Designing a minibinder against a transporter-associated domain

A phenylalanine on a short, glycine-rich helix marked the site on this target, a transporter-associated domain-containing protein from Gemmatimonadota. Nearby lay a pair of arginines and a loop bearing an aspartate and two threonines.

Target sequence: MVGQIYDEYDRPSGDSRPTPPAGTAPVITGSTPIREVNVAFGLELDEQDYTTIGGFLFGALGRLPKPGDQVAVKGALFEIVEMEGRRVGAVRVVRRAATGSEA

Starting binder, 76 residues: SIPIDPDLFRNGEPEAVVRFFSDLINSGKASPREIYSVFLEGRRLARGNKDIRDVLDLIEDGWMPRIKRLIAAENQ

Computed backbone of the complex, before any changes:
Amino acid sequence: MVGQIYDEYDRPSGDSRPTPPAGTAPVITGSTPIREVNVAFGLELDEQDYTTIGGFLFGALGRLPKPGDQVAVKGALFEIVEMEGRRVGAVRVVRRAATGSEA
Amino acid sequence: SIPIDPDLFRNGEPEAVVRFFSDLINSGKASPREIYSVFLEGRRLARGNKDIRDVLDLIEDGWMPRIKRLIAAENQ
Repeated sequence: MVGQIYDEYDRPSGDSRPTPPAGTAPVITGSTPIREVNVAFGLELDEQDYTTIGGFLFGALGRLPKPGDQVAVKGALFEIVEMEGRRVGAVRVVRRAATGSEA
Repeated sequence: SIPIDPDLFRNGEPEAVVRFFSDLINSGKASPREIYSVFLEGRRLARGNKDIRDVLDLIEDGWMPRIKRLIAAENQ
């Protein structure tokens, strides 16, 4: 497979390299503080109402989390990969380009 | 006051506990103080049930910081 990523200089649509599979997206622990998630992924999750990404995902789901559950926010999709008891153990973070207003 | 079924917390299902608090919080009919009081009583009733205590720890992490902030706002 011959693939080149061309941005603004060349647009062959060189999509011989599709969007990376979910397995290549970063995986973080459910205990990761929201502040760290926001910094690492450029997000604006509510740091006052949530302490960890696991707590945020539970709050967003409104039910007991389980593997495969997904929560979408502006800029990312979170997928629960693994539980530790009743808590979220591992979370895959798929960065998604916000359709950016340049405002 | 909010009626509490002690068996929900003593012997109930984890999913039922989560649904109870989700409904309570989203109903708009319970004040933040009432919600927090129910949470504390639920923890007391669940002393002998580790599975339900673990669910309540999850609820504390996910929902109680906002409830506490809303209580603080009422005191202004």

The binder faced this site with its second and fourth helices. Each design introduced binder substitutions into the running best, initially the starting sequence. All structures and effects on binding described here came from computation, not experiment.

The first design, E13P, changed a loop glutamate that had no consistent contact with the target. Predicted affinity was roughly maintained, and the substitution was not kept. Proline made no lasting contact either, so the interface seemed indifferent to the exchange.

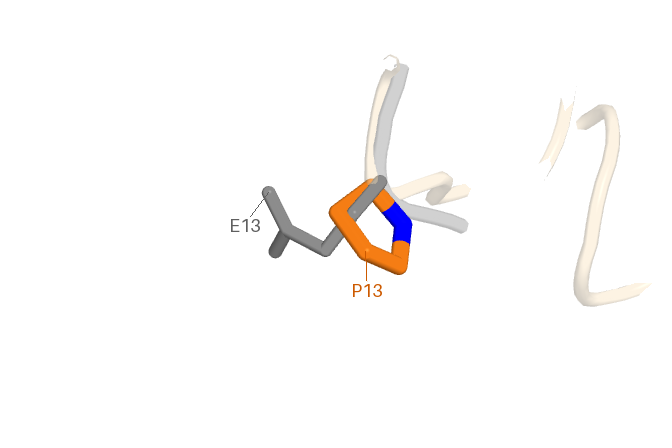
E13P, with no target residue near enough to draw; close-ups show the old side chain in gray, the new in orange and target residues in blue. The close-ups each come from a single predicted structure, whose polar contacts are dashed; some don't hold up in repeat predictions, and the text doesn't count them.

S22R replaced a serine on the second helix that only grazed target Gly62. Once it was made, the binder was predicted to grip more tightly, and this became the running best. Arg22 hydrogen-bonded to the backbone of target Gly62. Its length probably let it reach a partner that serine could scarcely approach.

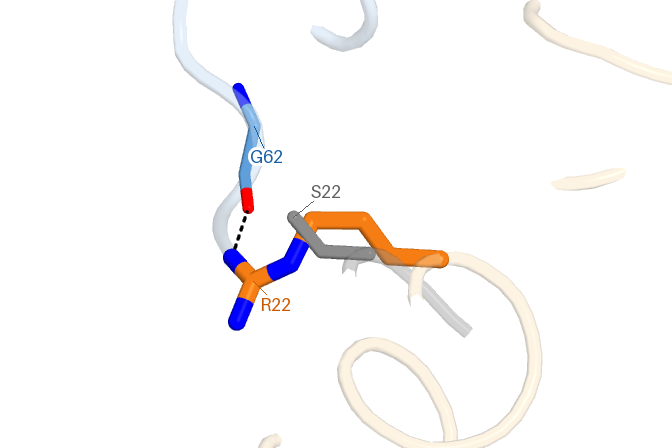
S22R beside target Gly62.

L58Y/R66K altered two residues of the fourth helix: Leu58 rested against target Phe58 and Pro65, and Arg66 against target Asp49. The pair made predicted binding much weaker and was dropped. No reliable binding arrangement emerged. Tyrosine may have crowded the leucine's niche, but the lysine could also have been responsible.

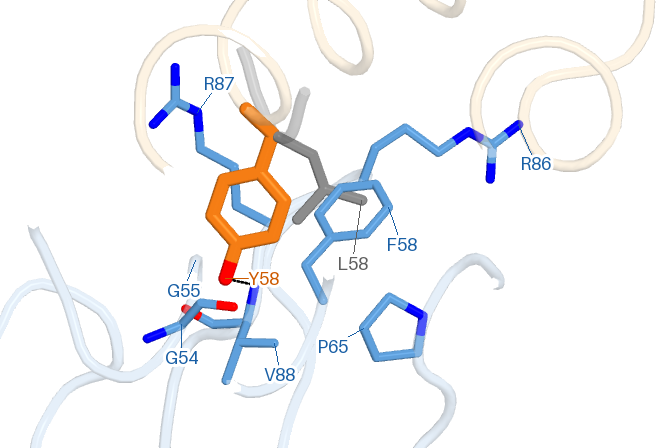
L58Y among target residues including Phe58, Pro65 and Arg86.

I59K changed an isoleucine lying against target Phe58. In the model it yielded a far looser binder, with no dependable placement on the target, and was discarded. Burying lysine's charge beside a nonpolar ring was probably costly.

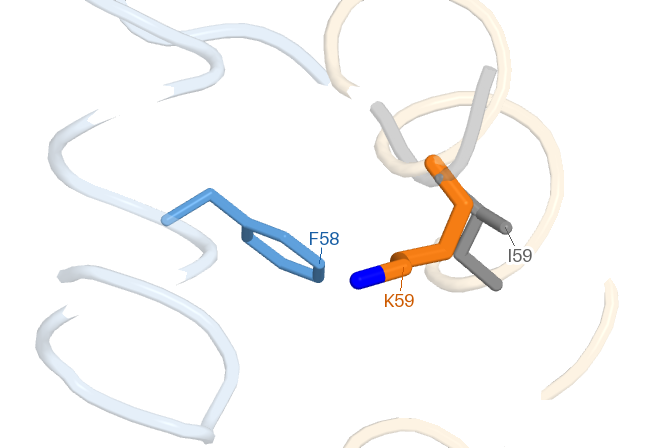
I59K beside target Phe58.

P14L replaced a proline on the second helix that leaned on target Arg86. This variant seemed, by prediction, to bind about as strongly as the running best, and was not adopted. Leucine preserved the contact, while binder Trp63 newly met target Gly59. Either nonpolar side chain apparently served in this setting.

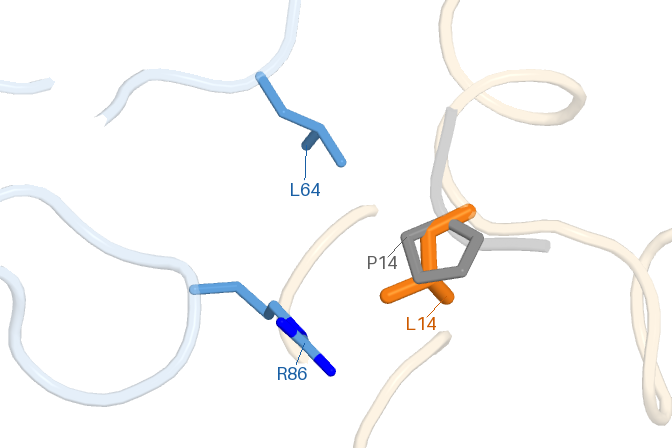
P14L near target Leu64 and Arg86.

L58F/I59L changed two neighbours that both touched target Phe58, with Leu58 also reaching target Pro65. Computed affinity fell sharply, and the pair was rejected. The complex could not be modelled with confidence. Both replacements were hydrophobic, suggesting that shape mattered too, though their effects could not be separated.

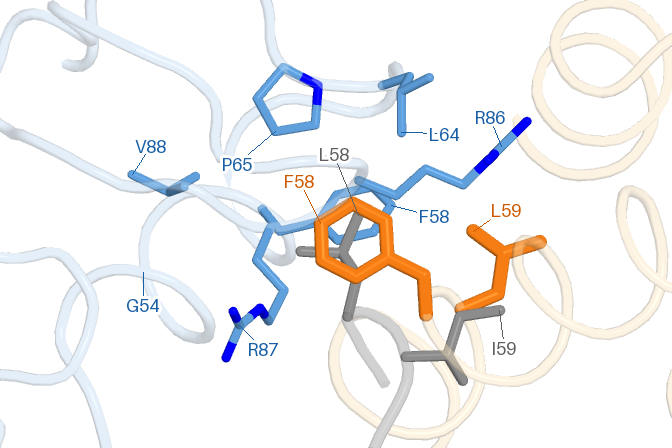
L58F/I59L with target residues including Phe58, Leu64 and Pro65.

P65G removed a binder proline that brushed target Gln48, Asp49 and Thr51. The expected grip was about as tight as before, and the running best stood. Glycine skimmed only Asp49, while binder Arg69 gained contact with target Gln48, perhaps offsetting the missing ring.

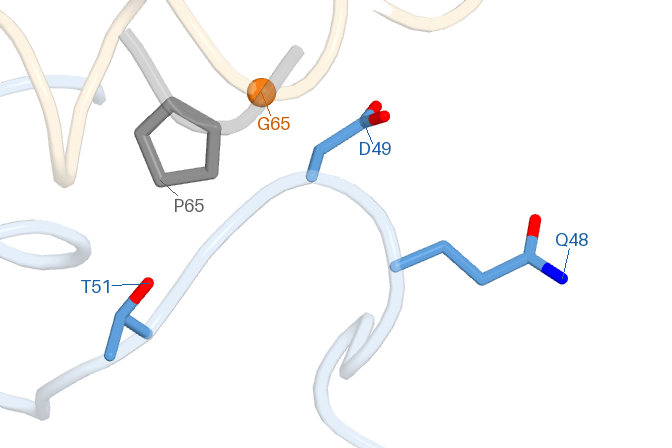
P65G near target Gln48, Asp49 and Thr51.

G62Y added a large ring where the binder's glycine lightly touched target Asp49, Tyr50, Gly55 and Phe58. It made predicted binding weaker and was not kept. Tyrosine lay against target Gly54, Gly55, Phe58 and Arg87 and hydrogen-bonded to the Val88 backbone. However, the binder shifted, losing the hydrogen bond from its Arg22 and the contact between its Leu58 and target Pro65. Making room for the ring probably cost more than the new contacts repaid.

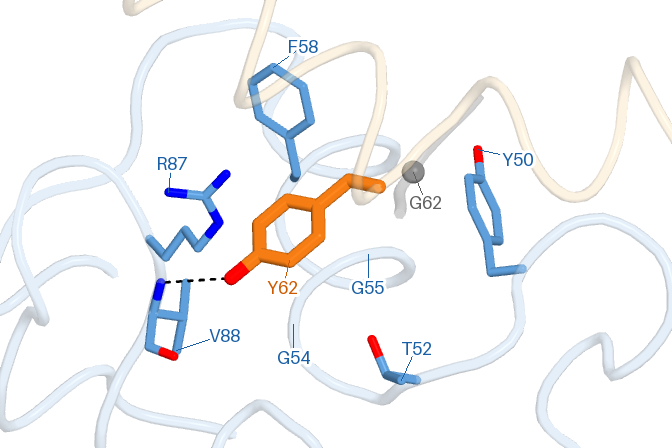
G62Y among target residues including Gly55, Phe58, Arg87 and Val88.

I59Y/D61E changed the isoleucine against target Phe58 and an aspartate that just reached target Thr51, Thr52, Gly55 and Arg87. Together they yielded a tighter predicted binder, the new running best. Tyr59 stayed against Phe58, while Glu61 formed a backbone-to-backbone hydrogen bond with Thr51 and a hydrogen bond with Thr52. Binder Asp54 also bonded to the backbone of target Arg86, and binder Asp57 formed a salt bridge with Arg87. The helix seemed better seated, but this design alone could not show which substitution was responsible.

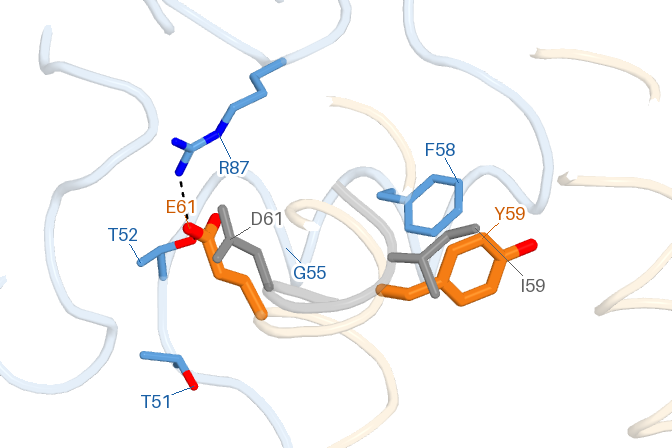
I59Y/D61E with target Thr51, Thr52, Gly55, Phe58 and Arg87.

Y59F removed only the hydroxyl from the tyrosine against target Phe58. The variant appeared in the model to bind far less strongly, so tyrosine stayed. Phenylalanine still met Phe58, but binder Asp54 lost its backbone hydrogen bond to target Arg86 and its contact with Arg87. The hydroxyl may have influenced how the helix sat, although it had no identified partner to explain this.

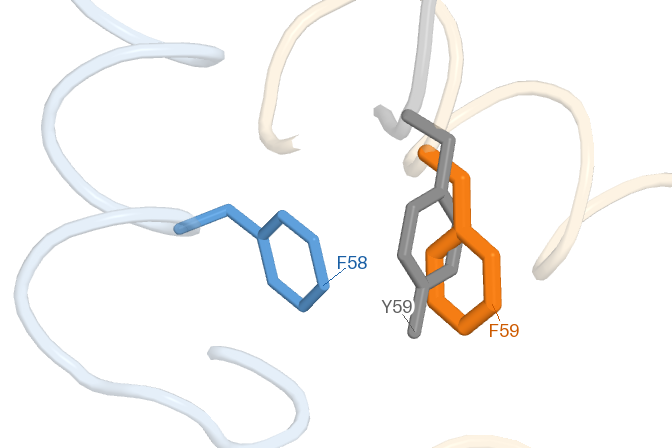
Y59F beside target Phe58.

D54G/G62N replaced the aspartate engaging target Arg86 and Arg87, and the glycine skimming target Asp49, Tyr50 and Gly55. Predicted affinity decreased greatly, and neither was retained. Binder Gly54 hardly reached Arg86, Asn62 pressed against target Gly55, and binder Asp57 lost its salt bridge to Arg87. A weakened hold on the arginines, crowding at position 62, or both could have been the cause.

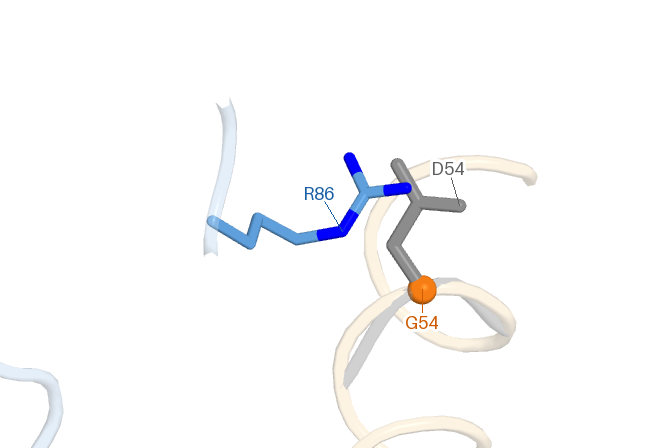
D54G near target Arg86, with the old binder laid onto the new pose.

E15Y/R69K changed a glutamate resting on target Leu64 and an arginine that touched target Gln48 and formed a salt bridge with Asp49. With both in place, the binder was expected to grip far more loosely, and they were dropped. No trustworthy complex was obtained. Lysine preserves charge but lacks arginine's reach and broad bonding group, while tyrosine adds bulk, so either might have disturbed the fit.

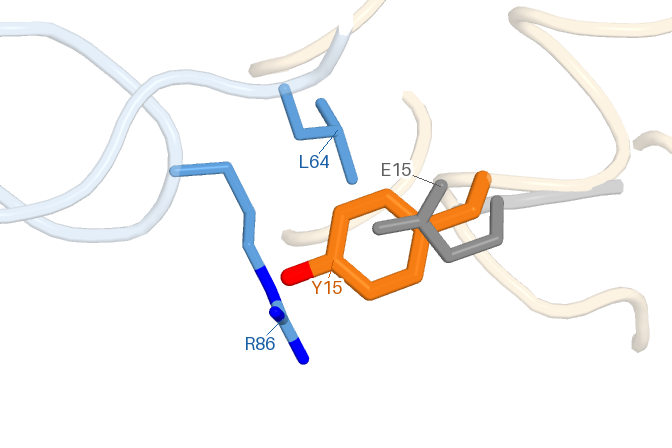
E15Y near target Leu64 and Arg86, with the variant laid onto the earlier design's pose.

E15G stripped the side chain from that same glutamate against target Leu64. It made computed binding much weaker and was discarded. The binder's position became uncertain. Glutamate's nonpolar stem may have usefully covered the leucine, and glycine also tends to destabilize helices.

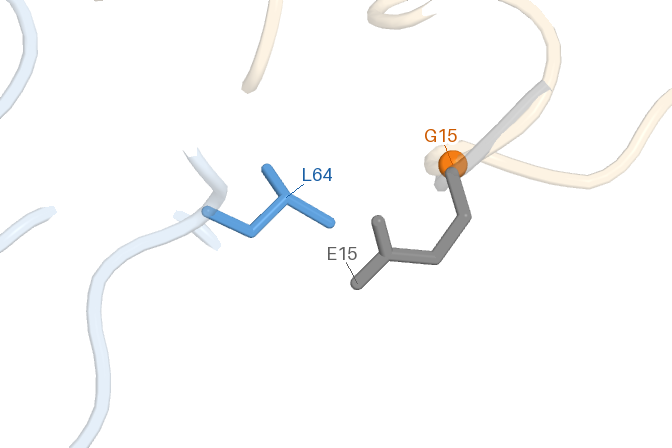
E15G near target Leu64, with the variant laid onto the earlier design's pose.

E61D restored the original aspartate where glutamate was hydrogen-bonding to target Thr51 and Thr52. It yielded a tighter binder in the model and became the running best. Asp61 kept these bonds and also nestled against Thr51, suggesting that the shorter side chain fitted better. This happened even though binder Lys50 came near the like-charged target Arg87. With the reversion, I59Y was the only difference from the S22R design, so the predicted gain over that design could be assigned to the tyrosine.

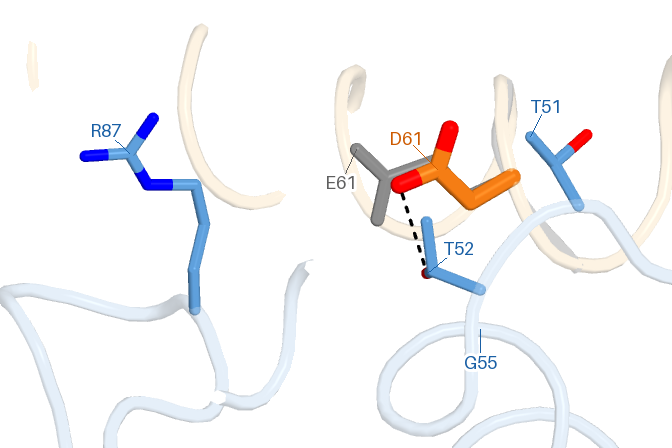
E61D with target Thr51, Thr52, Gly55 and Arg87.

R69G removed the arginine that touched target Gln48 and paired with Asp49. The variant was predicted to bind far less strongly and was rejected. No convincing docked structure remained. The salt bridge probably anchored this end of the helix, although glycine could also have loosened the helix itself.

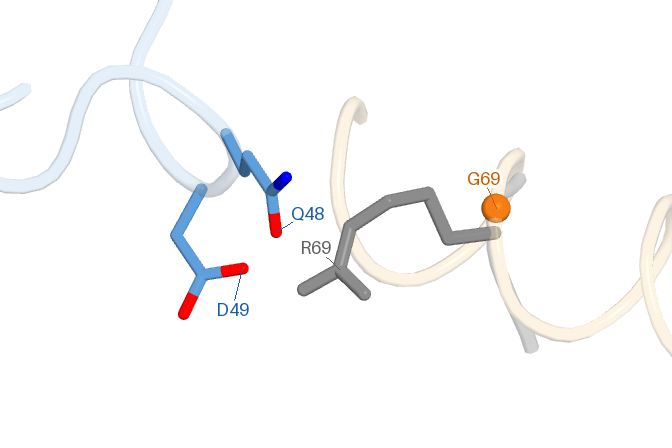
R69G near target Gln48 and Asp49, with the variant laid onto the earlier design's pose.

P14L was tried on the updated running best, where proline still leaned on target Arg86. This time predicted affinity decreased, and proline stayed. Leucine met Arg86, but binder Val55 lost contact with it. A substitution tolerated earlier apparently suited the altered interface less well.

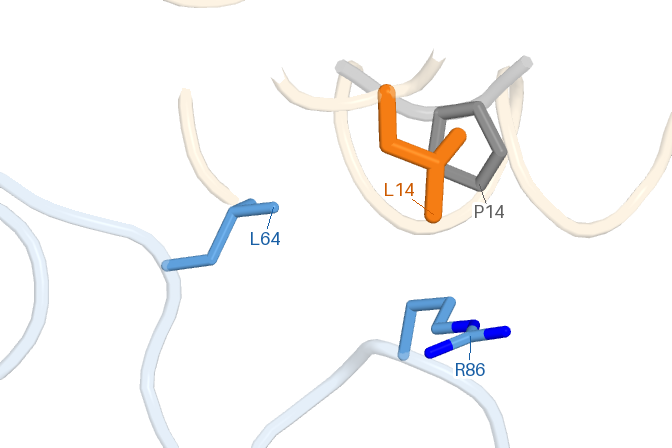
P14L in the updated binder, near target Leu64 and Arg86.

P65G was also revisited, with the binder's proline now resting against target Asp49. The modelled grip became looser, and the substitution was not kept. Glycine only brushed target Gln48 and Asp49, and binder Asp54 lost a salt bridge to target Arg87. Proline may by now have been helping to hold the helix in position.

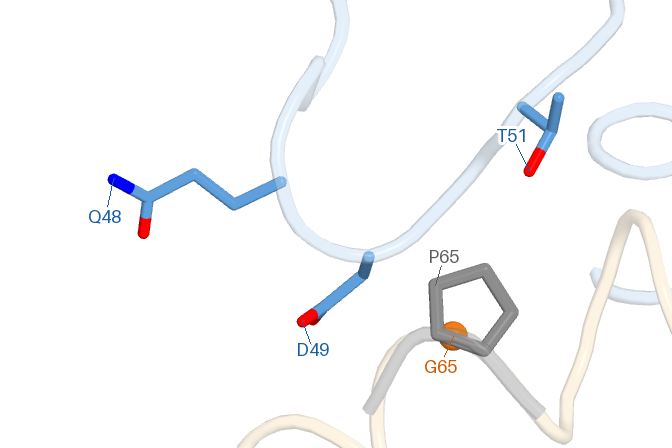
P65G in the updated binder, near target Gln48, Asp49 and Thr51.

D51Y replaced an aspartate that lay against target Arg86 and formed a salt bridge with it. It made predicted binding much weaker and was discarded. Tyrosine scarcely reached the arginine, and the loss of charge pairing was the likely reason.

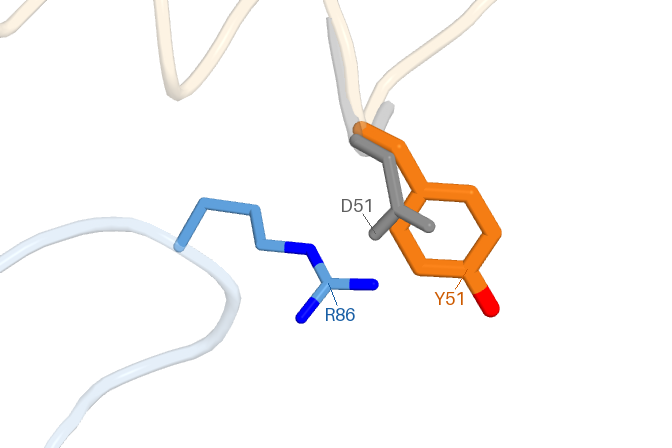
D51Y near target Arg86.

The best design overall came from the E61D step and differed from the start only by S22R/I59Y. It was predicted to bind far more strongly than the starting binder, with a confidently modelled interface.

Its sequence: SIPIDPDLFRNGEPEAVVRFFRDLINSGKASPREIYSVFLEGRRLARGNKDIRDVLDLYEDGWMPRIKRLIAAENQ

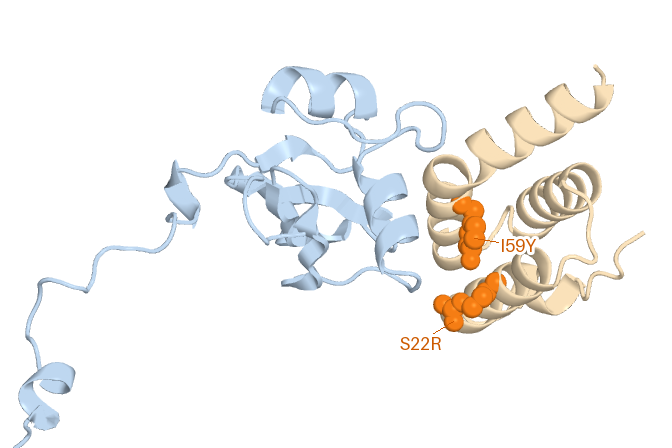
The whole final complex, with the target in pale blue, the binder in pale orange and the side chains that differ from the start as orange spheres.

The predictions favored a binder that covered target Phe58 with Leu58, Tyr59 and Trp63. Tyrosine was preferred at position 59 over isoleucine and phenylalanine, and lysine fared badly. Around this core, they favored complementary charges: binder Asp51, Asp54 and Asp57 facing target Arg86 and Arg87, and binder Arg66 and Arg69 facing target Asp49. Of these, only Asp51 and Arg69 were changed individually.

The models also preferred aspartate at binder position 61 for the target's threonines, a long hydrogen-bond donor at 22 for the backbone of target Gly62, and glutamate at 15 against target Leu64. They argued against bulk at binder position 62, glycine at 15 or 69, and replacing Pro14 or Pro65 once Tyr59 was present. Aromatic rings at binder position 58 also looked risky, though they were tried only alongside other substitutions.